# Tuning a minibinder against carboxyvinyl-carboxyphosphonate phosphorylmutase

The starting design was a 73-residue minibinder set against carboxyvinyl-carboxyphosphonate phosphorylmutase from Pseudomonadota (the target sequence may be just one domain).

Target: MAPTFPNPMADRLRALIAKNELIKMPCCFDGLSARLIEQAGFDLTFLSGFGASASRLGAPDTGLMSYGEVLDQARNAMQPLNIPMIADGDTGYGNQMNIVRTVAGFAQAGCAAVGFR

Starting binder: SPGFNINLKDDDIDDDDVIKLIKKMFPGAEIKKKEPPKHKLILKSFLIKIGDLDFDLFIFREDGEINIILIFR

Predicted starting complex, target first:
């Protein structure tokens, strides 16, 4: 594991939750959609596993994306963002993935959190 | 996504059932219950530690479904 670094997006997400207000969280799937969401004035976004699969592969979210592809998508979507992003923990990542390494990778990409349904 | 779509009813959510789910999802995790932040959608809160990584874990309801969010510490 790489050394841990401060995760300011996680801190911002905790601050949003502490307001106890409704938080609108549109989904993004790439750097363009992420930028548009922030420009529209939203304070939080969710990286859609379905949208990532559709945009990169032209395929439904049936577990076809590898860990590396999903991490690359998260890194690219985070590139323009100054608001927190939650990564999709439910997207299949080639089966039998080490979930601890997966969530650590999203932290290194700058994501604030990982969500599971 | 296999193994993570479990029917939990929020009026019957028991801490032990959530802890069992967390241990299934993250084998070897150290788990402490925490008081949830004051937010109407957050039902339960835990601190989990896996190796050297610490997370806030929240259980919340969205659109009639139970969701888990793992926030990096």
């Amino acid at each position: 594991m790489a050394p841990t670094f401060p995760n300011p997006m996680a801190d911002r997400l905790r601050a949003l939750i502490a307001k106890n207000e409704l938080i609108k969280m549109p989904c993004c799937f790439d750097g363009l959609s992420a930028r548009l969401i922030e420009q529209a004035g939203f304070d939080l976004t969710f990286l859609s596993g379905f949208g990532a699969s559709a945009s990169r592969l032209g395929a439904p979210d049936t577990g076809l994306m590898s860990y590396g592809e999903v991490l690359d998508q998260a890194r690219n979507a985070m590139q323009p963002l100054n608001i927190p992003m939650i990564a999709d923990g439910d997207t299949g990542y080639g089966n039998q993935m080490n979930i601890v390494r997966t969530v650590a990778g999203f932290a290194q990409a700058g994501c604030a959190a990982v969500g599971f349904r | 996504s296999p193994g993570f779509n479990i029917n939990l009813k929020d009026d019957d959510i028991d801490d032990d059932d959530v802890i069992k789910l967390i241990k299934k999802m993250f084998p070897g995790a150290e788990i402490k219950k925490k008081e949830p932040p004051k937010h109407k959608l957050i039902l339960k809160s835990f601190l989990i530690k896996i190796g050297d990584l610490d997370f806030d874990l929240f259980i919340f309801r969205e659109d009639g479904e139970i969701n888990i969010i793992l926030i990096f510490r």

All structures and binding outcomes here were computed, and none was measured.

The binder's fourth strand paired with a target strand, with I68, L70 and F72 making backbone hydrogen bonds to target F116, V114 and A112. Nearby binder side chains met the target's helices, and binder D56 formed a salt bridge with target R14. Each trial mutated the binder's parent sequence, meaning the best design up to that point.

## Trial 1: I69→S + F72→V

I69 rested on target I86 and A113, while F72 filled a pocket lined by target V103, F106, A107 and C111 through V114. With both mutations, predicted binding weakened sharply. Serine only grazed the target strand, and valine's packing shrank to target A107. Losing so much nonpolar contact probably hurt, though neither mutation was tested alone.

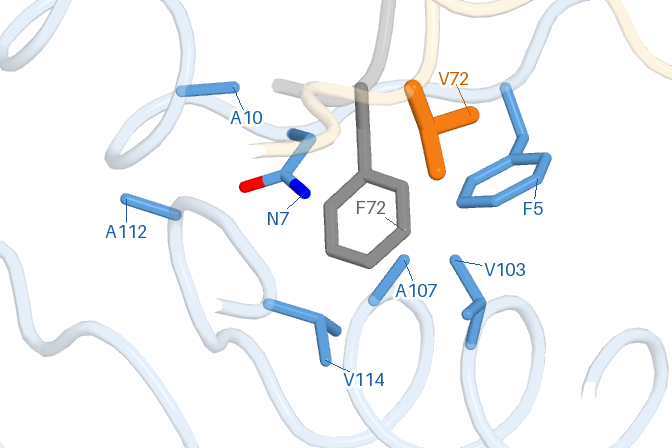
F72→V near target V103, A107 and V114, with the old side chain gray, the new one orange and target residues blue. In every panel, a dashed line is a polar contact in that particular model; the description keeps to bonds found in a majority of the models.

## Trial 2: F26→G + N67→Y

F26 lay against target I99 and F116, and N67 brushed target F116 and R117. This mutant was expected to bind less avidly than the parent sequence. Tyrosine leaned on target R117, but glycine made no steady contact, and binder I69 lost its packing. The tyrosine may not have repaid those hydrophobic losses.

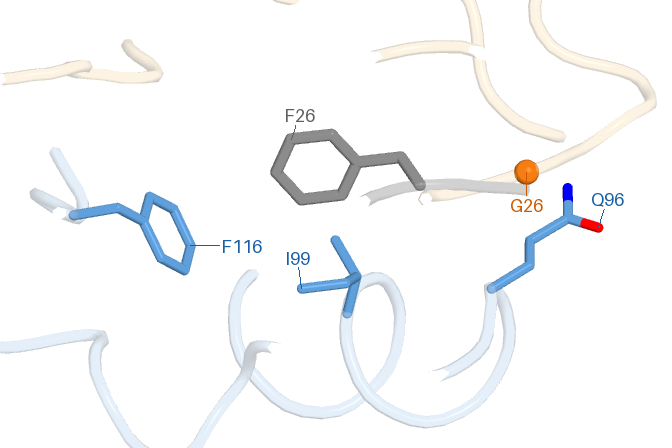
F26→G beside target Q96, I99 and F116.

## Trial 3: M25→P + F72→I

M25 touched target F116 from the binder's helix, and F72 occupied its pocket. The variant was predicted to bind less avidly than the parent sequence. Proline, which often disrupts helices, lost the contact. Isoleucine packed against only target V103 and A107, suggesting that it was too small for the pocket.

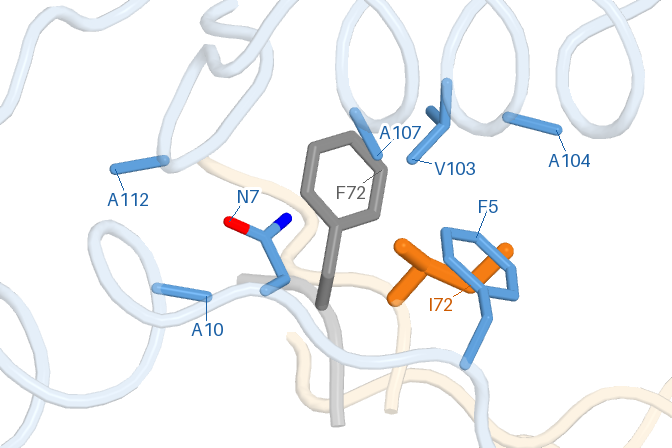
F72→I near target V103, A107 and A112.

## Trial 4: H39→N + L70→W

H39 sat against target I17 and N20, and L70 against target F116. For this variant, the computed strength of binding shrank. Asparagine added a hydrogen bond to the target I17 backbone. Tryptophan kept leucine's contacts, but binder M25 and F26 both left target F116, perhaps crowded out by the larger ring.

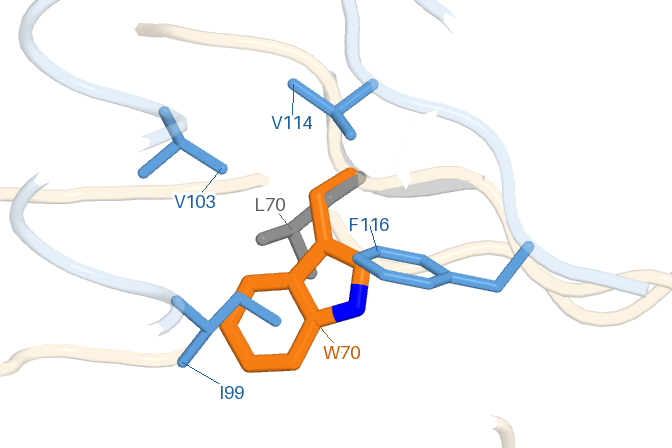
L70→W among target I99, V103, V114 and F116.

## Trial 5: F4→R + F26→R

F4 skimmed target D90, I99 and R117, while F26 covered target I99 and F116. Carrying both arginines, the binder was predicted to attach far less firmly. The pose shifted, with binder R4 meeting target M25 and F46 and lying near the like charge of target R117. Binder R26 retained only target I99. Charge repulsion and the lost aromatic rings could both have contributed.

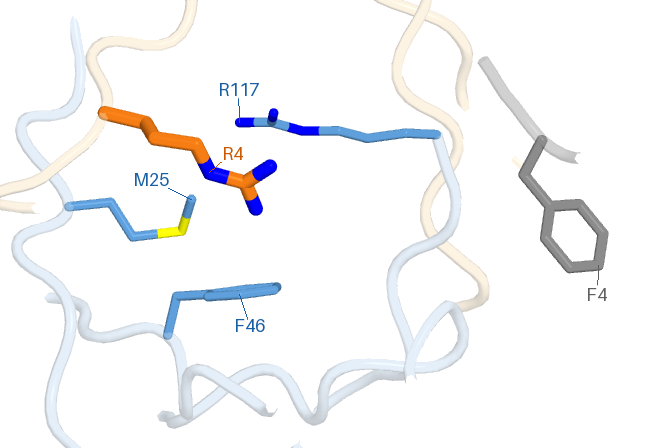
F4→R near target M25, F46 and R117, with the old binder laid onto the new pose.

## Trial 6: K38→P + I50→K

K38 barely reached target N20, and I50 contacted target V100. With this pair, modelled binding improved, and the variant became the parent sequence. Both new residues kept the same partners, lysine presumably through its hydrocarbon stem. Elsewhere, binder L70 gained target V103 as binder F55 lost it, and binder F26 moved from target I99 and F116 to V100. Proline may have stiffened its loop, but the contacts gave no clear explanation.

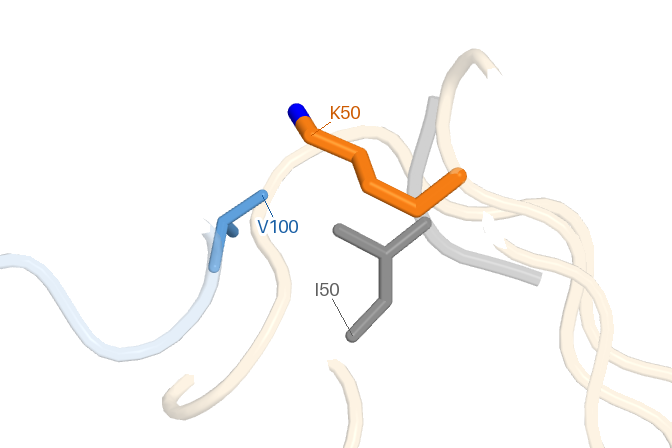
I50→K beside target V100.

## Trial 7: I68→W + L70→M

Both strand residues touched target F116, and L70 also reached target V103. The mutant was expected to bind less avidly than the parent sequence. Their packing partners and backbone hydrogen bonds all survived, so lost contacts did not account for it. Tryptophan's bulk or methionine's flexibility may have fitted less well.

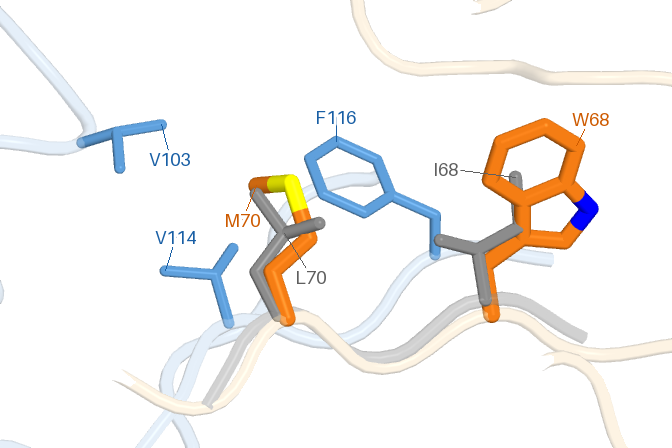
I68→W + L70→M against target V103, V114 and F116.

## Trial 8: D54→E + I69→L

D54 had no steady target contact, while I69 lay on target I86 and A113. This variant was predicted to bind more avidly and became the parent sequence. Glutamate stayed clear of the target, and leucine kept the same partners. Leucine's different branching might have suited the patch, although an indirect effect of glutamate remained possible.

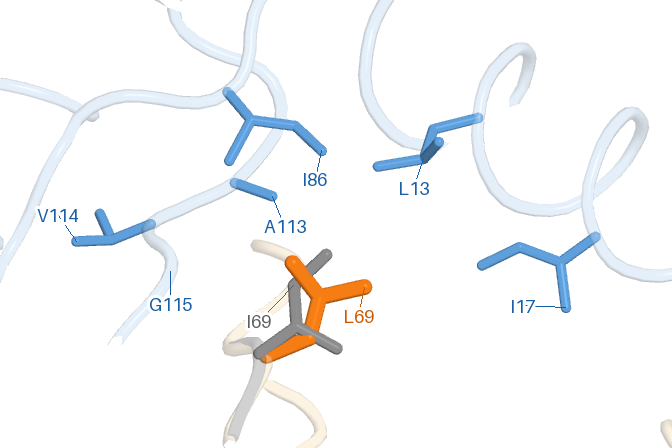
I69→L near target I86 and A113.

## Trial 9: G3→K + L69→D

G3 grazed target D90, and L69 covered target I86 and A113. The predicted strength of binding stayed about the same, and the parent sequence was kept. Lysine brushed target R117, while aspartate traded the hydrophobic contacts for a salt bridge to that arginine. Binder F60 and I68 also engaged it, so these gains plausibly offset the lost packing.

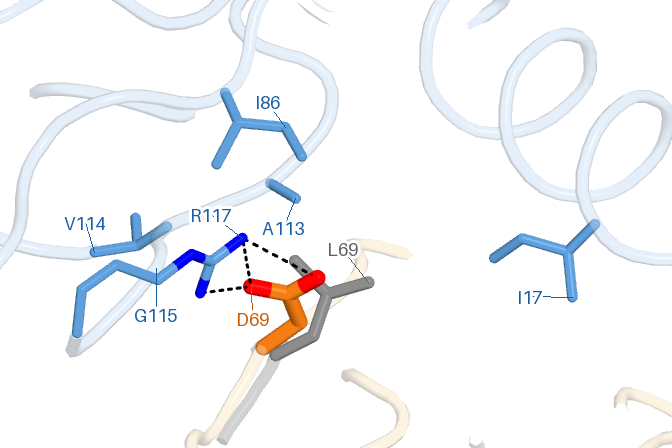
L69→D near target I86, A113 and R117.

## Trial 10: G3→K + K40→Y

G3 again lay at the fringe of target D90, and K40 had a backbone hydrogen bond with target N20. The mutated binder was predicted to attach about as firmly as the parent sequence, which stayed. Lysine made only a glancing contact. Tyrosine added packing on target N20 and preserved the hydrogen bond, which likely needed no particular side chain.

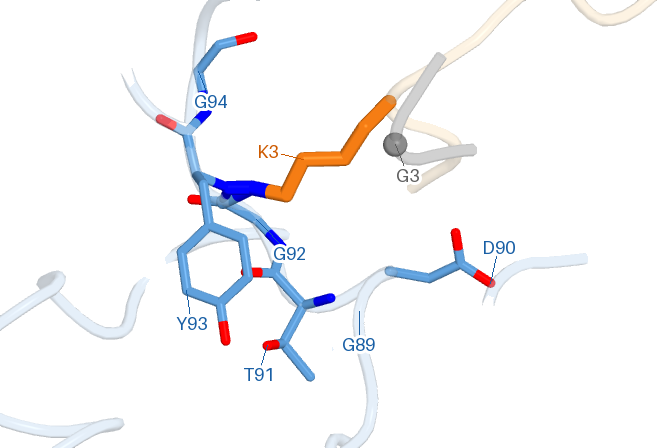
G3→K beside target D90 and its neighbors G89 through G94.

## Trial 11: F26→K + L69→N

F26 now sat on target V100 and V103, and L69 on target I86 and A113. With these mutations, predicted binding weakened greatly. No reliable pose emerged, so the new contacts were unknown. Polar residues at two hydrophobic patches may have been too costly, and asparagine could not form the salt bridge that aspartate had.

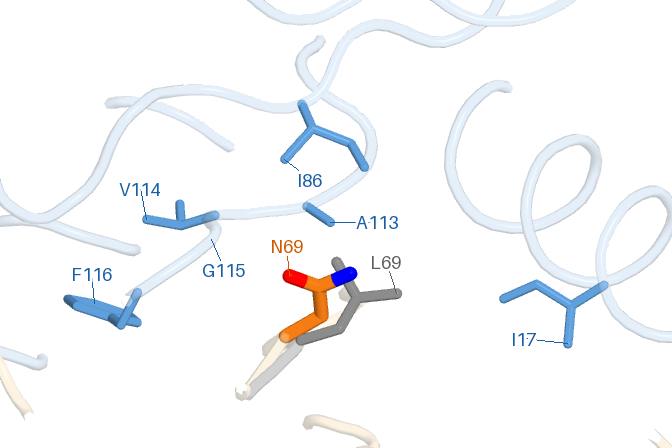
L69→N near target I86, A113 and V114.

## Trial 12: F72→M + R73→S

F72 filled its pocket, while R73 lay near the like charge of target R14. The mutant was expected to bind less avidly than the parent sequence. Serine removed that charge pairing, but methionine packed against only target V103 and A107. Like valine and isoleucine, it also lost the backbone hydrogen bond to target A112, suggesting that the ring helped seat the strand's end.

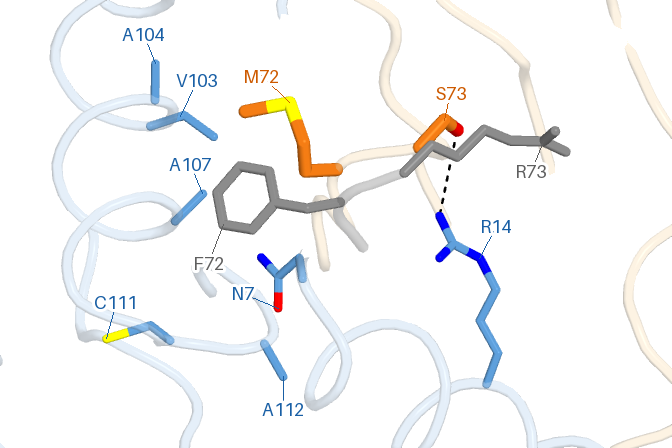
F72→M + R73→S near target R14, V103, A107 and A112.

## Trial 13: I68→V + R73→H

I68 paired with and leaned on target F116, and R73 faced target R14. This variant was predicted to bind about as well as the parent sequence and was not adopted. Valine preserved isoleucine's contacts, while histidine touched and hydrogen-bonded to target R14. The neighboring positive charges may therefore have cost little.

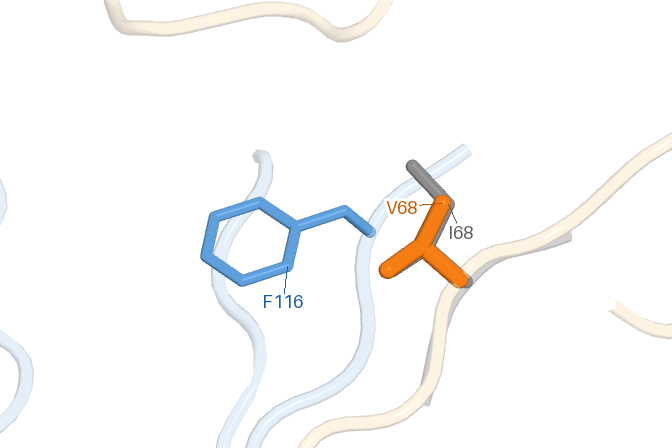
I68→V against target F116.

## Trial 14: H39→N + I71→V

H39 contacted target I17 and N20, and I71 nestled against target A10, L13 and R14. The computed strength of binding grew, making this the parent sequence. Asparagine again hydrogen-bonded to the target I17 backbone, and valine added target A113. Binder P37, P38 and K40 gained packing on target I17, A18 and N20, respectively. The smaller residues may have allowed a closer fit, which would also point to tryptophan as the trouble in trial 4.

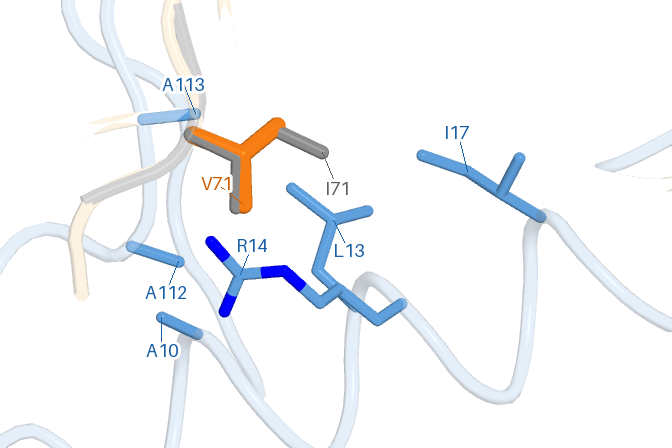
I71→V among target A10, L13, R14 and A113.

## Trial 15: N39→S + D56→E

N39 hydrogen-bonded to target I17, and D56 formed the salt bridge with target R14. Carrying these mutations, the binder was predicted to attach less firmly. Glutamate kept the bridge, but serine lost the hydrogen bond, and binder P38 left target A18. Serine was probably too short to secure the loop, though glutamate's extra length could also have mattered.

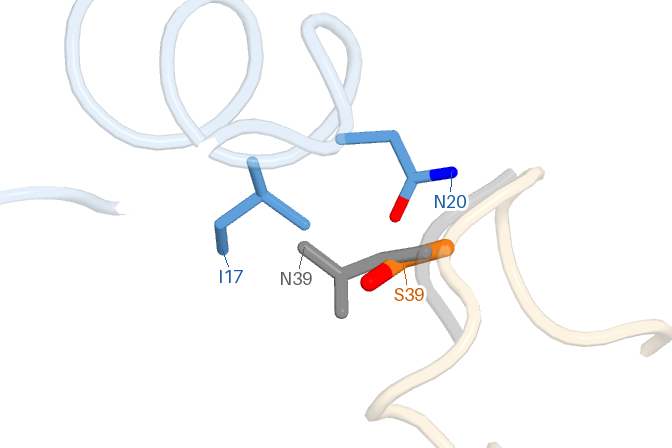
N39→S near target I17 and N20.

## Trial 16: P37→T + L53→A

P37 rested on target I17, and L53 on target A104. With this pair, modelled binding weakened. Neither replacement held a steady contact, and binder P38 and N39 lost packing too. A looser loop and a shortened hydrophobic side chain were both plausible causes.

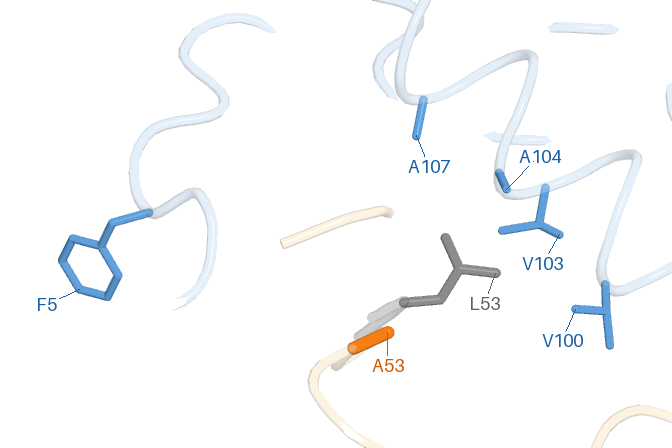
L53→A near target V100, V103 and A104.

## The resulting design and the target's preferences

The best design came from trial 14 and carried K38→P + H39→N + I50→K + D54→E + I69→L + I71→V. It was predicted to bind far better than the start, with a confidently modelled interface.

Final binder: SPGFNINLKDDDIDDDDVIKLIKKMFPGAEIKKKEPPPNKLILKSFLIKKGDLEFDLFIFREDGEINILLVFR

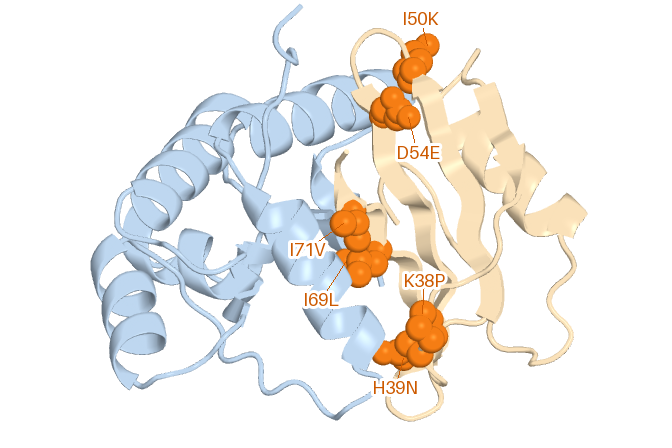
The final complex, with the target pale blue, the binder pale orange and side chains that differ from the start as orange spheres.

Since mutations came in pairs, the preferences at single positions are inferences. The predictions favored binder residues 68 to 72 pairing with the target strand, ending with phenylalanine in the pocket by target V103, F106 and A107. They favored modest aliphatic side chains along that strand: isoleucine or valine at 68, leucine at 69 and 70, and valine at 71. Aspartate at 69 was tolerated when it reached target R117.

Around the strand, the favored binder kept M25, F26 and L53 on nonpolar target surface, K50 on target V100 and D56 opposite target R14. Its P37, P38 and N39 loop hugged target I17 and A18, while positions 3, 40 and 73 looked more permissive. The predictions argued against variants that replaced F26 or F72, put tryptophan at 68 or 70, placed a neutral polar residue at 69, or brought an arginine at position 4 close to target R117.